The starting design is a 67-residue helical minibinder that rests its second and third helices against its target, a SUF system NifU family Fe-S cluster assembly protein from the DPANN group.

Starting design: DRLREEVRRLYEELRRLVKELRESGKDDAEAERQAESVLDYAAARLEKGDDLEKSIRYLRKAIAYLQ

Target: MNIYTEIILDLYKNPKNKGVLENPTHESGRNNPLCGDEIKIQLIIEENKIKDVKFLGQGCAISQASASLLTDKIKNMNVEEVKSLNKENVLDLLHIPISPGRLKCALLSLDTLKEALK

Structure prediction before any mutation:
């Protein structure tokens, strides 16, 4: 049994931070044109910190679990720290091997987050 | 509270088992990766204060897997 696969499926069914922010200070949305996955991220940034974050979207378990894990990670982080996150940081959150064909799914959340911070 | 204490106890037990696995020379990358994923999950749940019962279940599974 692969326990972290169970965790990913649980995050897909019961995501953290999925929803809508009433008055976001920053937001962006992106989609993966190959499979139609989509993620929208909304942030409240105050005093250079991520005060709150929500995401919406649909897609495969990898993209949705990645968004849930990433949004949990960035709460209360400084914006500069968030801007420095790279693909390896996000792939480490998933703890499973990501095939080249799923890499765009895994990183859609990070790409969306980076766009919201521009 | 009681759930937080149990999560912390199981977390530390799993950490010890992973360290022992690494030091024993029985290199099992899959076992280590599964245990580390559960440790990360549980640490995040402790910080947020949610899903503590799920954390206990996953921690117990990982401990049993390594024993």
């Amino acid at each position: 049994m692969n326990i972290y696969t169970e965790i990913i499926l649980d995050l897909y069914k019961n995501p953290k931070n999925k929803g809508v922010l009433e008055n976001p200070t920053h937001e962006s949305g992106r989609n993966n044109p190959l499979c139609g996955d989509e993620i929208k991220i909304q942030l409240i940034i105050e005093e250079n910190k991520i005060k709150d974050v929500k995401f919406l979207g649909q897609g495969c378990a990898i993209s949705q679990a990645s968004a849930s894990l990433l949004t949990d990670k960035i709460k209360n982080m400084n914006v500069e720290e968030v801007k420095s996150l790279n693909k390896e940081n996000v792939l480490d959150l998933l703890h499973i091997p990501i095939s080249p064909g799923r890499l765009k799914c895994a990183l859609l959340s990070l790409d969306t987050l980076k766009e919201a911070l521009k | 509270d009681r759930l937080r204490e149990e999560v912390r106890r199981l977390y530390e037990e799993l950490r010890r088992l992973v360290k022992e696995l690494r030091e024993s020379g029985k290199d099992d990358a899959e076992a280590e990766r599964q245990a580390e994923s559960v440790l990360d999950y549980a640490a995040a749940r402790l910080e947020k204060g949610d899903d503590l019962e799920k954390s206990i279940r996953y921690l117990r599974k990982a401990i049993a897997y390594l024993q």

Helix 2 runs past the target's I3, I7, H95 and P97 and reaches D72. The binder's next loop pairs with target K16, while helix 3 meets target I3, E6, I7 and D10. All structures and binding effects here are computed, and would need experiments to confirm them. Each round modifies the incumbent, the best design so far.

Round 1 changes S to E at position 37, against target H95, and Y to F at position 58, against target I3 and I7. True or false: this pair would favor binding.

Prediction: False; it would disfavor binding. No reliable pose emerges, and the starting design stays. Either the larger, charged glutamate or the missing tyrosine hydroxyl could be responsible.

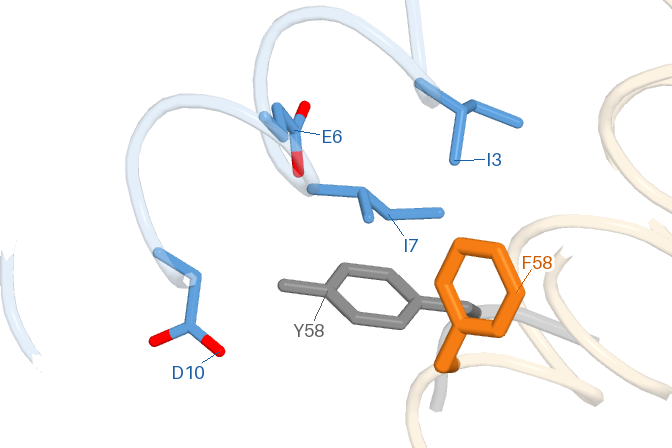
Y to F at position 58, overlaid on the earlier pose, with the old side chain gray, the new one orange and target I3, E6, I7 and D10 blue. In every panel, a dashed line is a polar contact in that particular model; the discussion ignores those that don't recur across predictions.

In round 2, how would E to S at position 36, a helix 2 site that grazes target H95, change engagement?

Prediction: It strengthens engagement, and is kept. Serine also only grazes H95, but binder D40 now packs against that histidine. A smaller, neutral neighbor may let the aspartate settle closer.

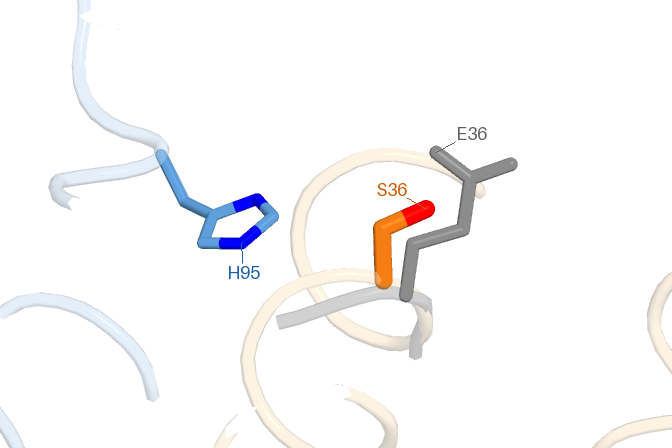
E to S at position 36, beside target H95.

Binder R33, on helix 2, lies against target Y4, H95 and P97. Is round 3's R to I at position 33 an upgrade?

Prediction: No, it's a large downgrade, with no dependable pose. Short, branched isoleucine probably cannot span the patch as arginine does.

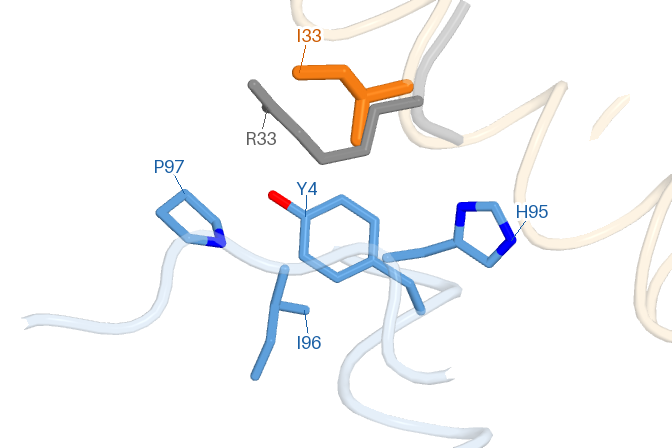
R to I at position 33, with target Y4, H95, I96 and P97.

Round 4 combines D to E at position 40 with K to M at position 61. The aspartate hydrogen-bonds to target H95; the lysine touches target I3 and forms a salt bridge with E6. Is this variant worse at binding than the incumbent?

Prediction: Yes, far worse, and its placement is uncertain. The longer acid may misalign a hydrogen bond, and methionine cannot form a salt bridge, but their effects are inseparable here.

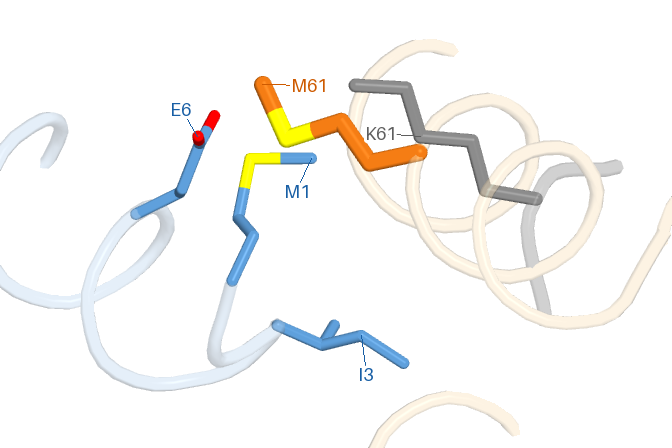
K to M at position 61, with target M1, I3 and E6.

Round 5 changes E to D at position 30, which hydrogen-bonds to target Y4, and K to R at position 54, which pairs with target D10. True or false: these substitutions would favor binding.

Prediction: False; they would strongly disfavor it, leaving no clear pose. Both charges are preserved, so length or shape likely matters at one site or both.

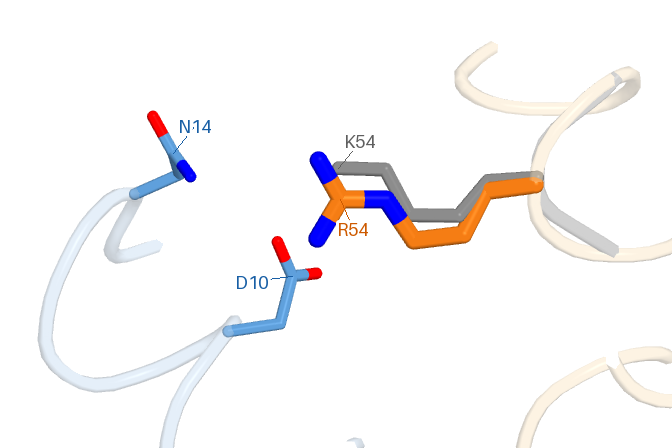
K to R at position 54, overlaid on the earlier pose, with target D10 and N14.

Binder E30, on helix 2, both packs against and hydrogen-bonds to target Y4. How would round 6's E to L at position 30 change engagement?

Prediction: It weakens engagement sharply, and the binder cannot be reliably placed. This particular incumbent may depend on the hydrogen bond, which leucine cannot make.

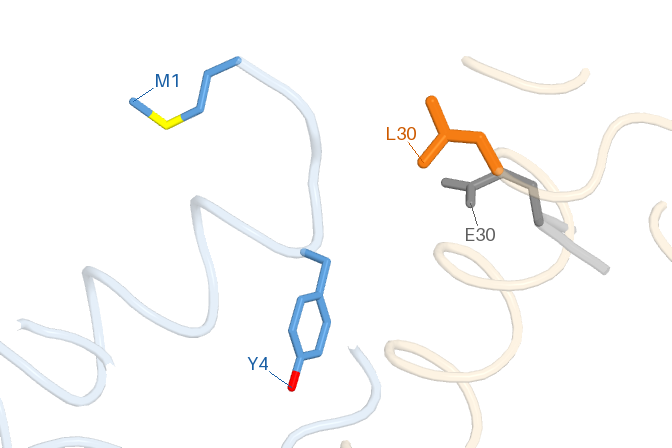
E to L at position 30, with target M1 and Y4.

Round 7 changes A to R at position 44, a helix 2 site without steady target contact, and A to G at position 62, which brushes target I3 from helix 3. Is this an upgrade?

Prediction: Yes, a large one, and both substitutions carry forward. R44 lightly touches target L69, D72 and L93, and G62 still brushes I3. Binder K48 gains a hydrogen bond to the backbone of target D72, while binder Q34 loses its bond to target M1 and binder Y58 leaves target I3. Positive charge near D72 may help, though neither substitution is tested alone.

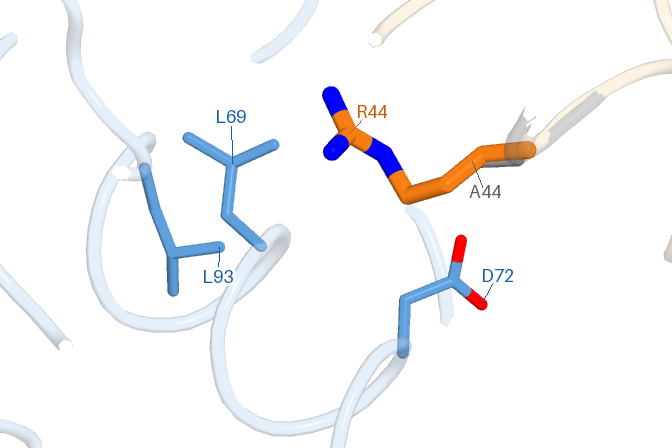
A to R at position 44, with target L69, D72 and L93.

Round 8 tries R to K at position 33, where arginine covers target Y4, H95 and P97. Is this variant worse at binding?

Prediction: Yes, far worse. Lysine retains only the Y4 contact, suggesting that arginine's reach and flat guanidinium group supply something charge alone cannot.

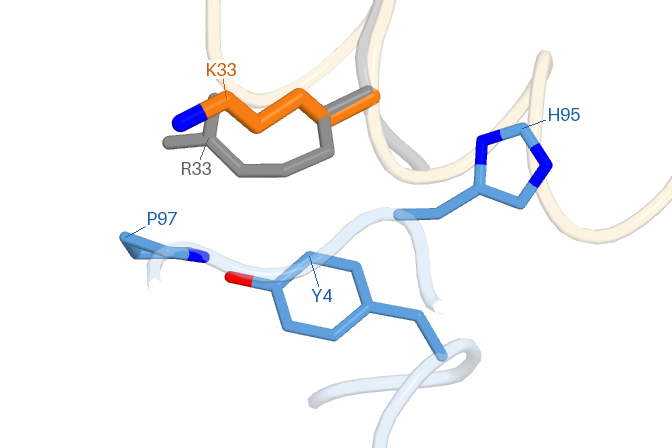
R to K at position 33, with target Y4, H95 and P97.

Round 9 pairs R to L at position 33, over that same patch, with S to L at position 36, at the edge of target H95. True or false: the leucines would favor binding.

Prediction: False; they would greatly disfavor it, and no convincing pose appears. Losing arginine could explain the result by itself, so the effect at 36 is unknown.

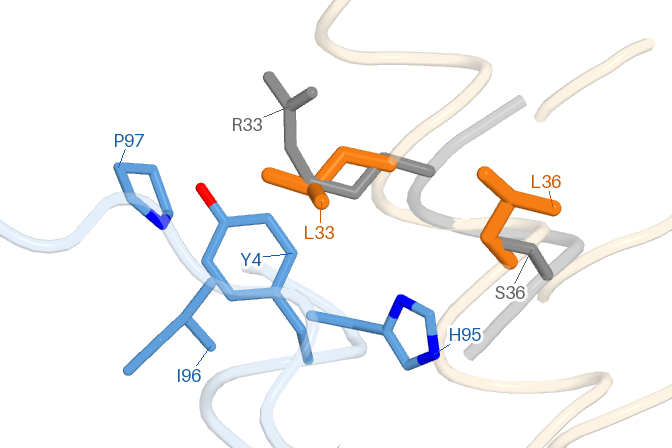
R to L at position 33 and S to L at position 36, with target Y4, H95, I96 and P97.

Round 10 changes Q to Y at position 34 and K to G at position 48, both on helix 2. The glutamine nestles against target N2, I3 and Y4, bonding to I3's backbone; the lysine bonds to target D72's backbone. How would engagement change?

Prediction: It weakens greatly, with no trustworthy pose. Tyrosine may crowd its site, while glycine removes a bonding side chain and may loosen the helix.

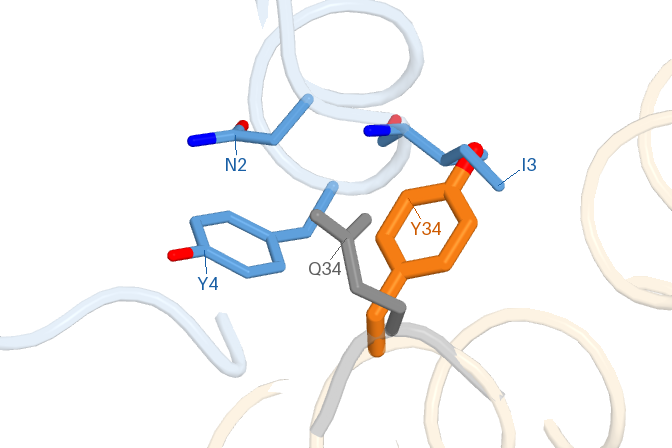
Q to Y at position 34, overlaid on the earlier pose, with target N2, I3 and Y4.

Binder V38, in the middle of helix 2, rests on target I3. Is round 11's V to N at position 38 an upgrade?

Prediction: No, it's a steep downgrade, and the docking is uncertain. A polar amide probably makes a poor partner for isoleucine's hydrocarbon side chain.

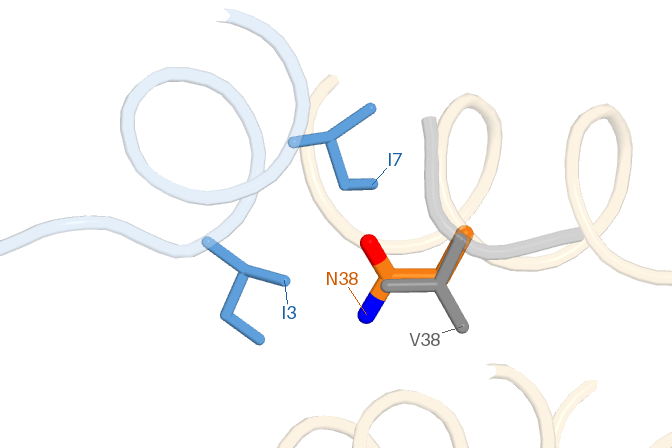
V to N at position 38, overlaid on the earlier pose, with target I3 and I7.

Round 12 combines Q to Y at position 34, beside target N2, I3 and Y4, with D to Y at position 50, a loop site salt-bridged to target K16. Is this variant worse at binding?

Prediction: Yes, much worse, without a settled pose. Tyrosine at 34 is again a suspect, but losing the loop's charge pair could also be costly.

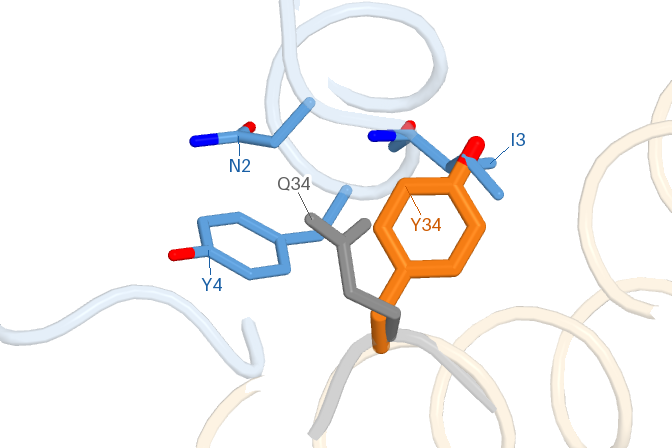
Q to Y at position 34, superimposed on the earlier pose near target N2, I3 and Y4.

Round 13 changes K to H at position 48, which hydrogen-bonds to target D72's backbone. True or false: this would favor binding.

Prediction: True, and it joins the incumbent. Histidine keeps the bond and adds packing against target K75, while binder R33 gains a bond to target H95's backbone. The compact, mostly neutral ring may sit beside K75 more comfortably than another lysine.

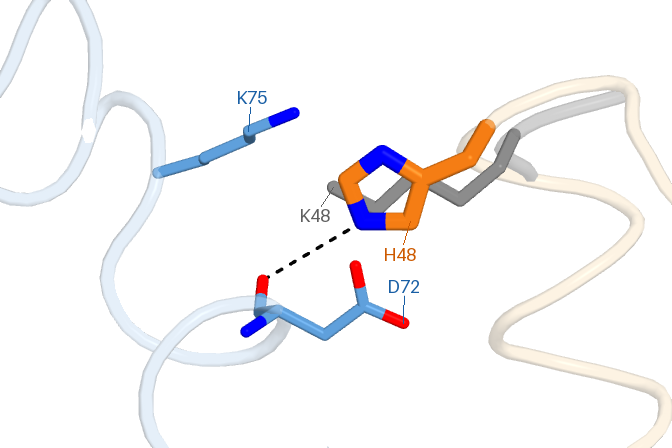
K to H at position 48, with target D72 and K75.

In round 14, how would V to K at position 38, where valine meets target I3, change engagement?

Prediction: It weakens engagement severely, leaving the pose unresolved. Together with the asparagine result, this suggests the site needs a compact, nonpolar side chain.

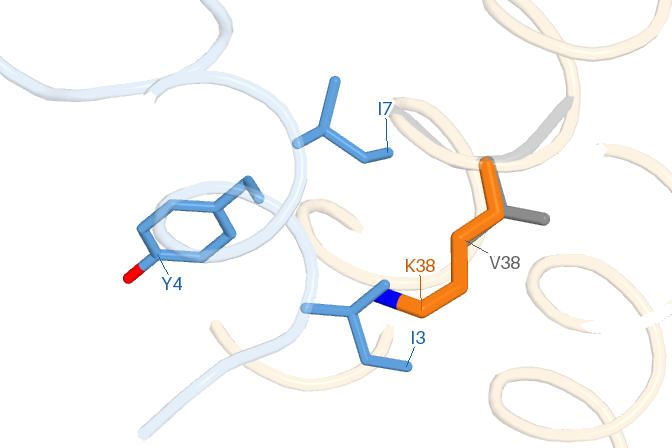
V to K at position 38, overlaid on the earlier pose, with target I3, Y4 and I7.

Binder R45, on helix 2, forms a salt bridge with target D72 and lies against the target's like-charged K16. Is round 15's R to Y at position 45 an upgrade?

Prediction: No, it's a major downgrade, with no reliable placement. The salt bridge apparently outweighs any repulsion from K16.

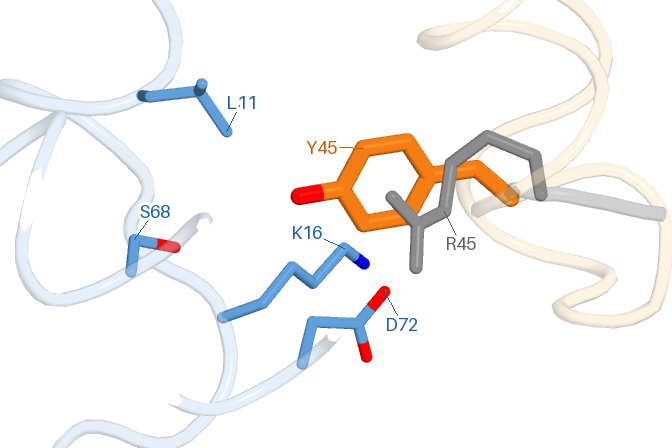
R to Y at position 45, with target L11, K16, S68 and D72.

Round 16 repeats E to L at position 30 on the current incumbent, whose glutamate still bonds to target Y4. Is this variant worse at binding?

Prediction: No, they're comparable, so the incumbent stays. Leucine packs against Y4, and new hydrogen bonds link binder Q34 to target Y4's backbone and binder S36 to target H95. These, or the substitutions kept since round 6, may offset the lost bond.

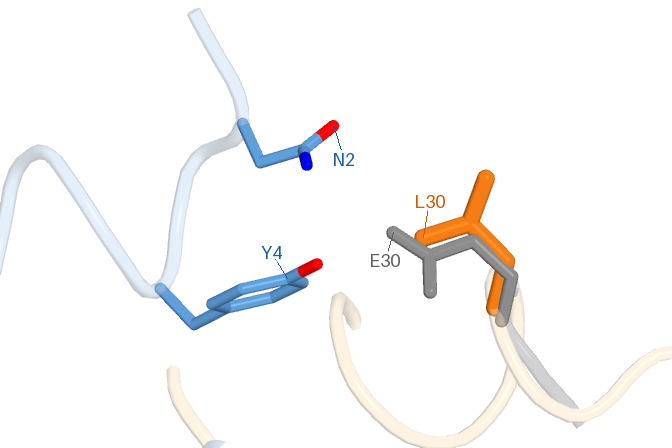
E to L at position 30, with target N2 and Y4.

Round 17 tries R to L at position 45, which contacts target K16 and D72. True or false: this would favor binding.

Prediction: False; it would heavily disfavor binding, and the pose is doubtful. Two differently shaped neutral residues now fare badly here, pointing to the charge pair with D72.

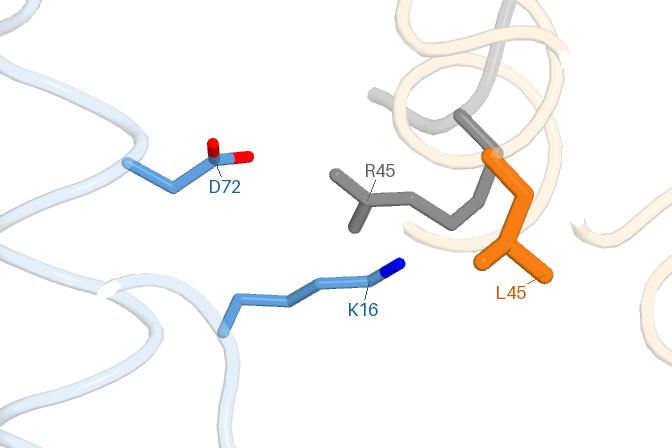
R to L at position 45, with target K16 and D72.

Round 18 changes Q to N at position 34, which touches target N2, I3 and Y4, and L to Y at position 52, a helix 3 site without steady target contact. How would engagement change?

Prediction: It strengthens, and both substitutions stay. N34 hydrogen-bonds to the backbones of both target I3 and Y4, and binder H48 gains packing against target D72. Y52 makes no lasting contact. The shorter amide plausibly fits better, although an indirect contribution from tyrosine remains possible.

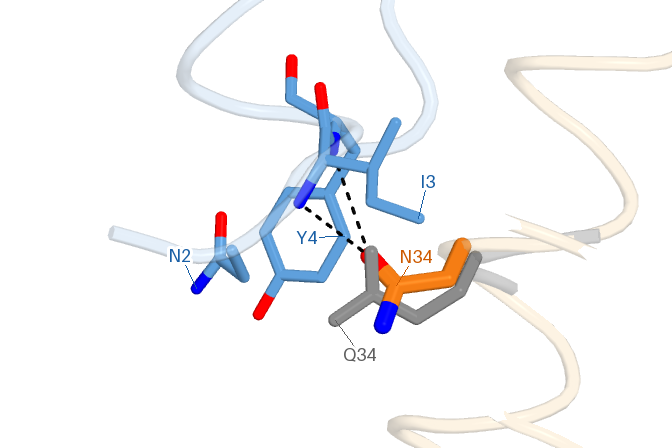
Q to N at position 34, with target N2, I3 and Y4.

This variant is the overall best, with a confidently modelled interface and far better predicted binding than the start. Its new residues are N34, S36, R44, H48, Y52 and G62.

Final design: DRLREEVRRLYEELRRLVKELRESGKDDAEAERNASSVLDYAARRLEHGDDYEKSIRYLRKGIAYLQ

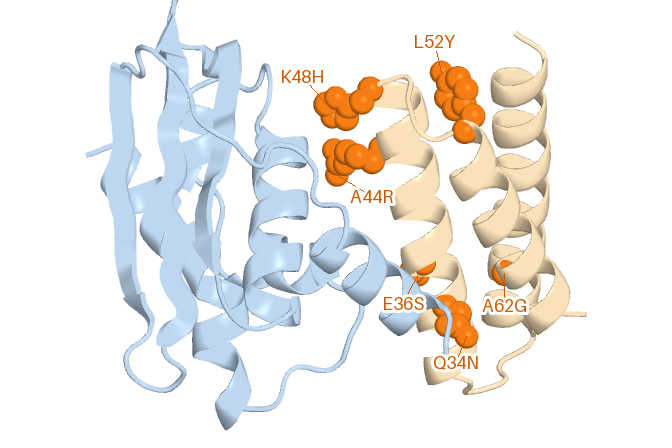
The final complex, with the target pale blue, the binder pale orange and side chains that differ from the start as orange spheres.

For this target, the predictions favor a binder whose helix 2 carries most of the interface. That means arginine at 33 spanning target Y4, H95 and P97, a small amide at 34 bonding to the target's backbone, and a compact hydrophobic residue at 38 against target I3. Around target H95, the favored design has serines at 36 and 37 and aspartate at 40. Around target D72, it has arginines at 44 and 45 and histidine at 48.

Binder Y41 and Y58 cover target I7, and complementary charges complete the surface: binder D50 and D51 with target K16, binder K54 with target D10, and binder K61 with target E6. None of those is tested alone, so their individual importance is less certain.

The predictions argue most clearly against replacing arginine at 33 or 45 and against polar residues at 38. A bulky ring at 34 is suspect, and giving up glutamate at 30 is costly or neutral depending on the rest of the binder.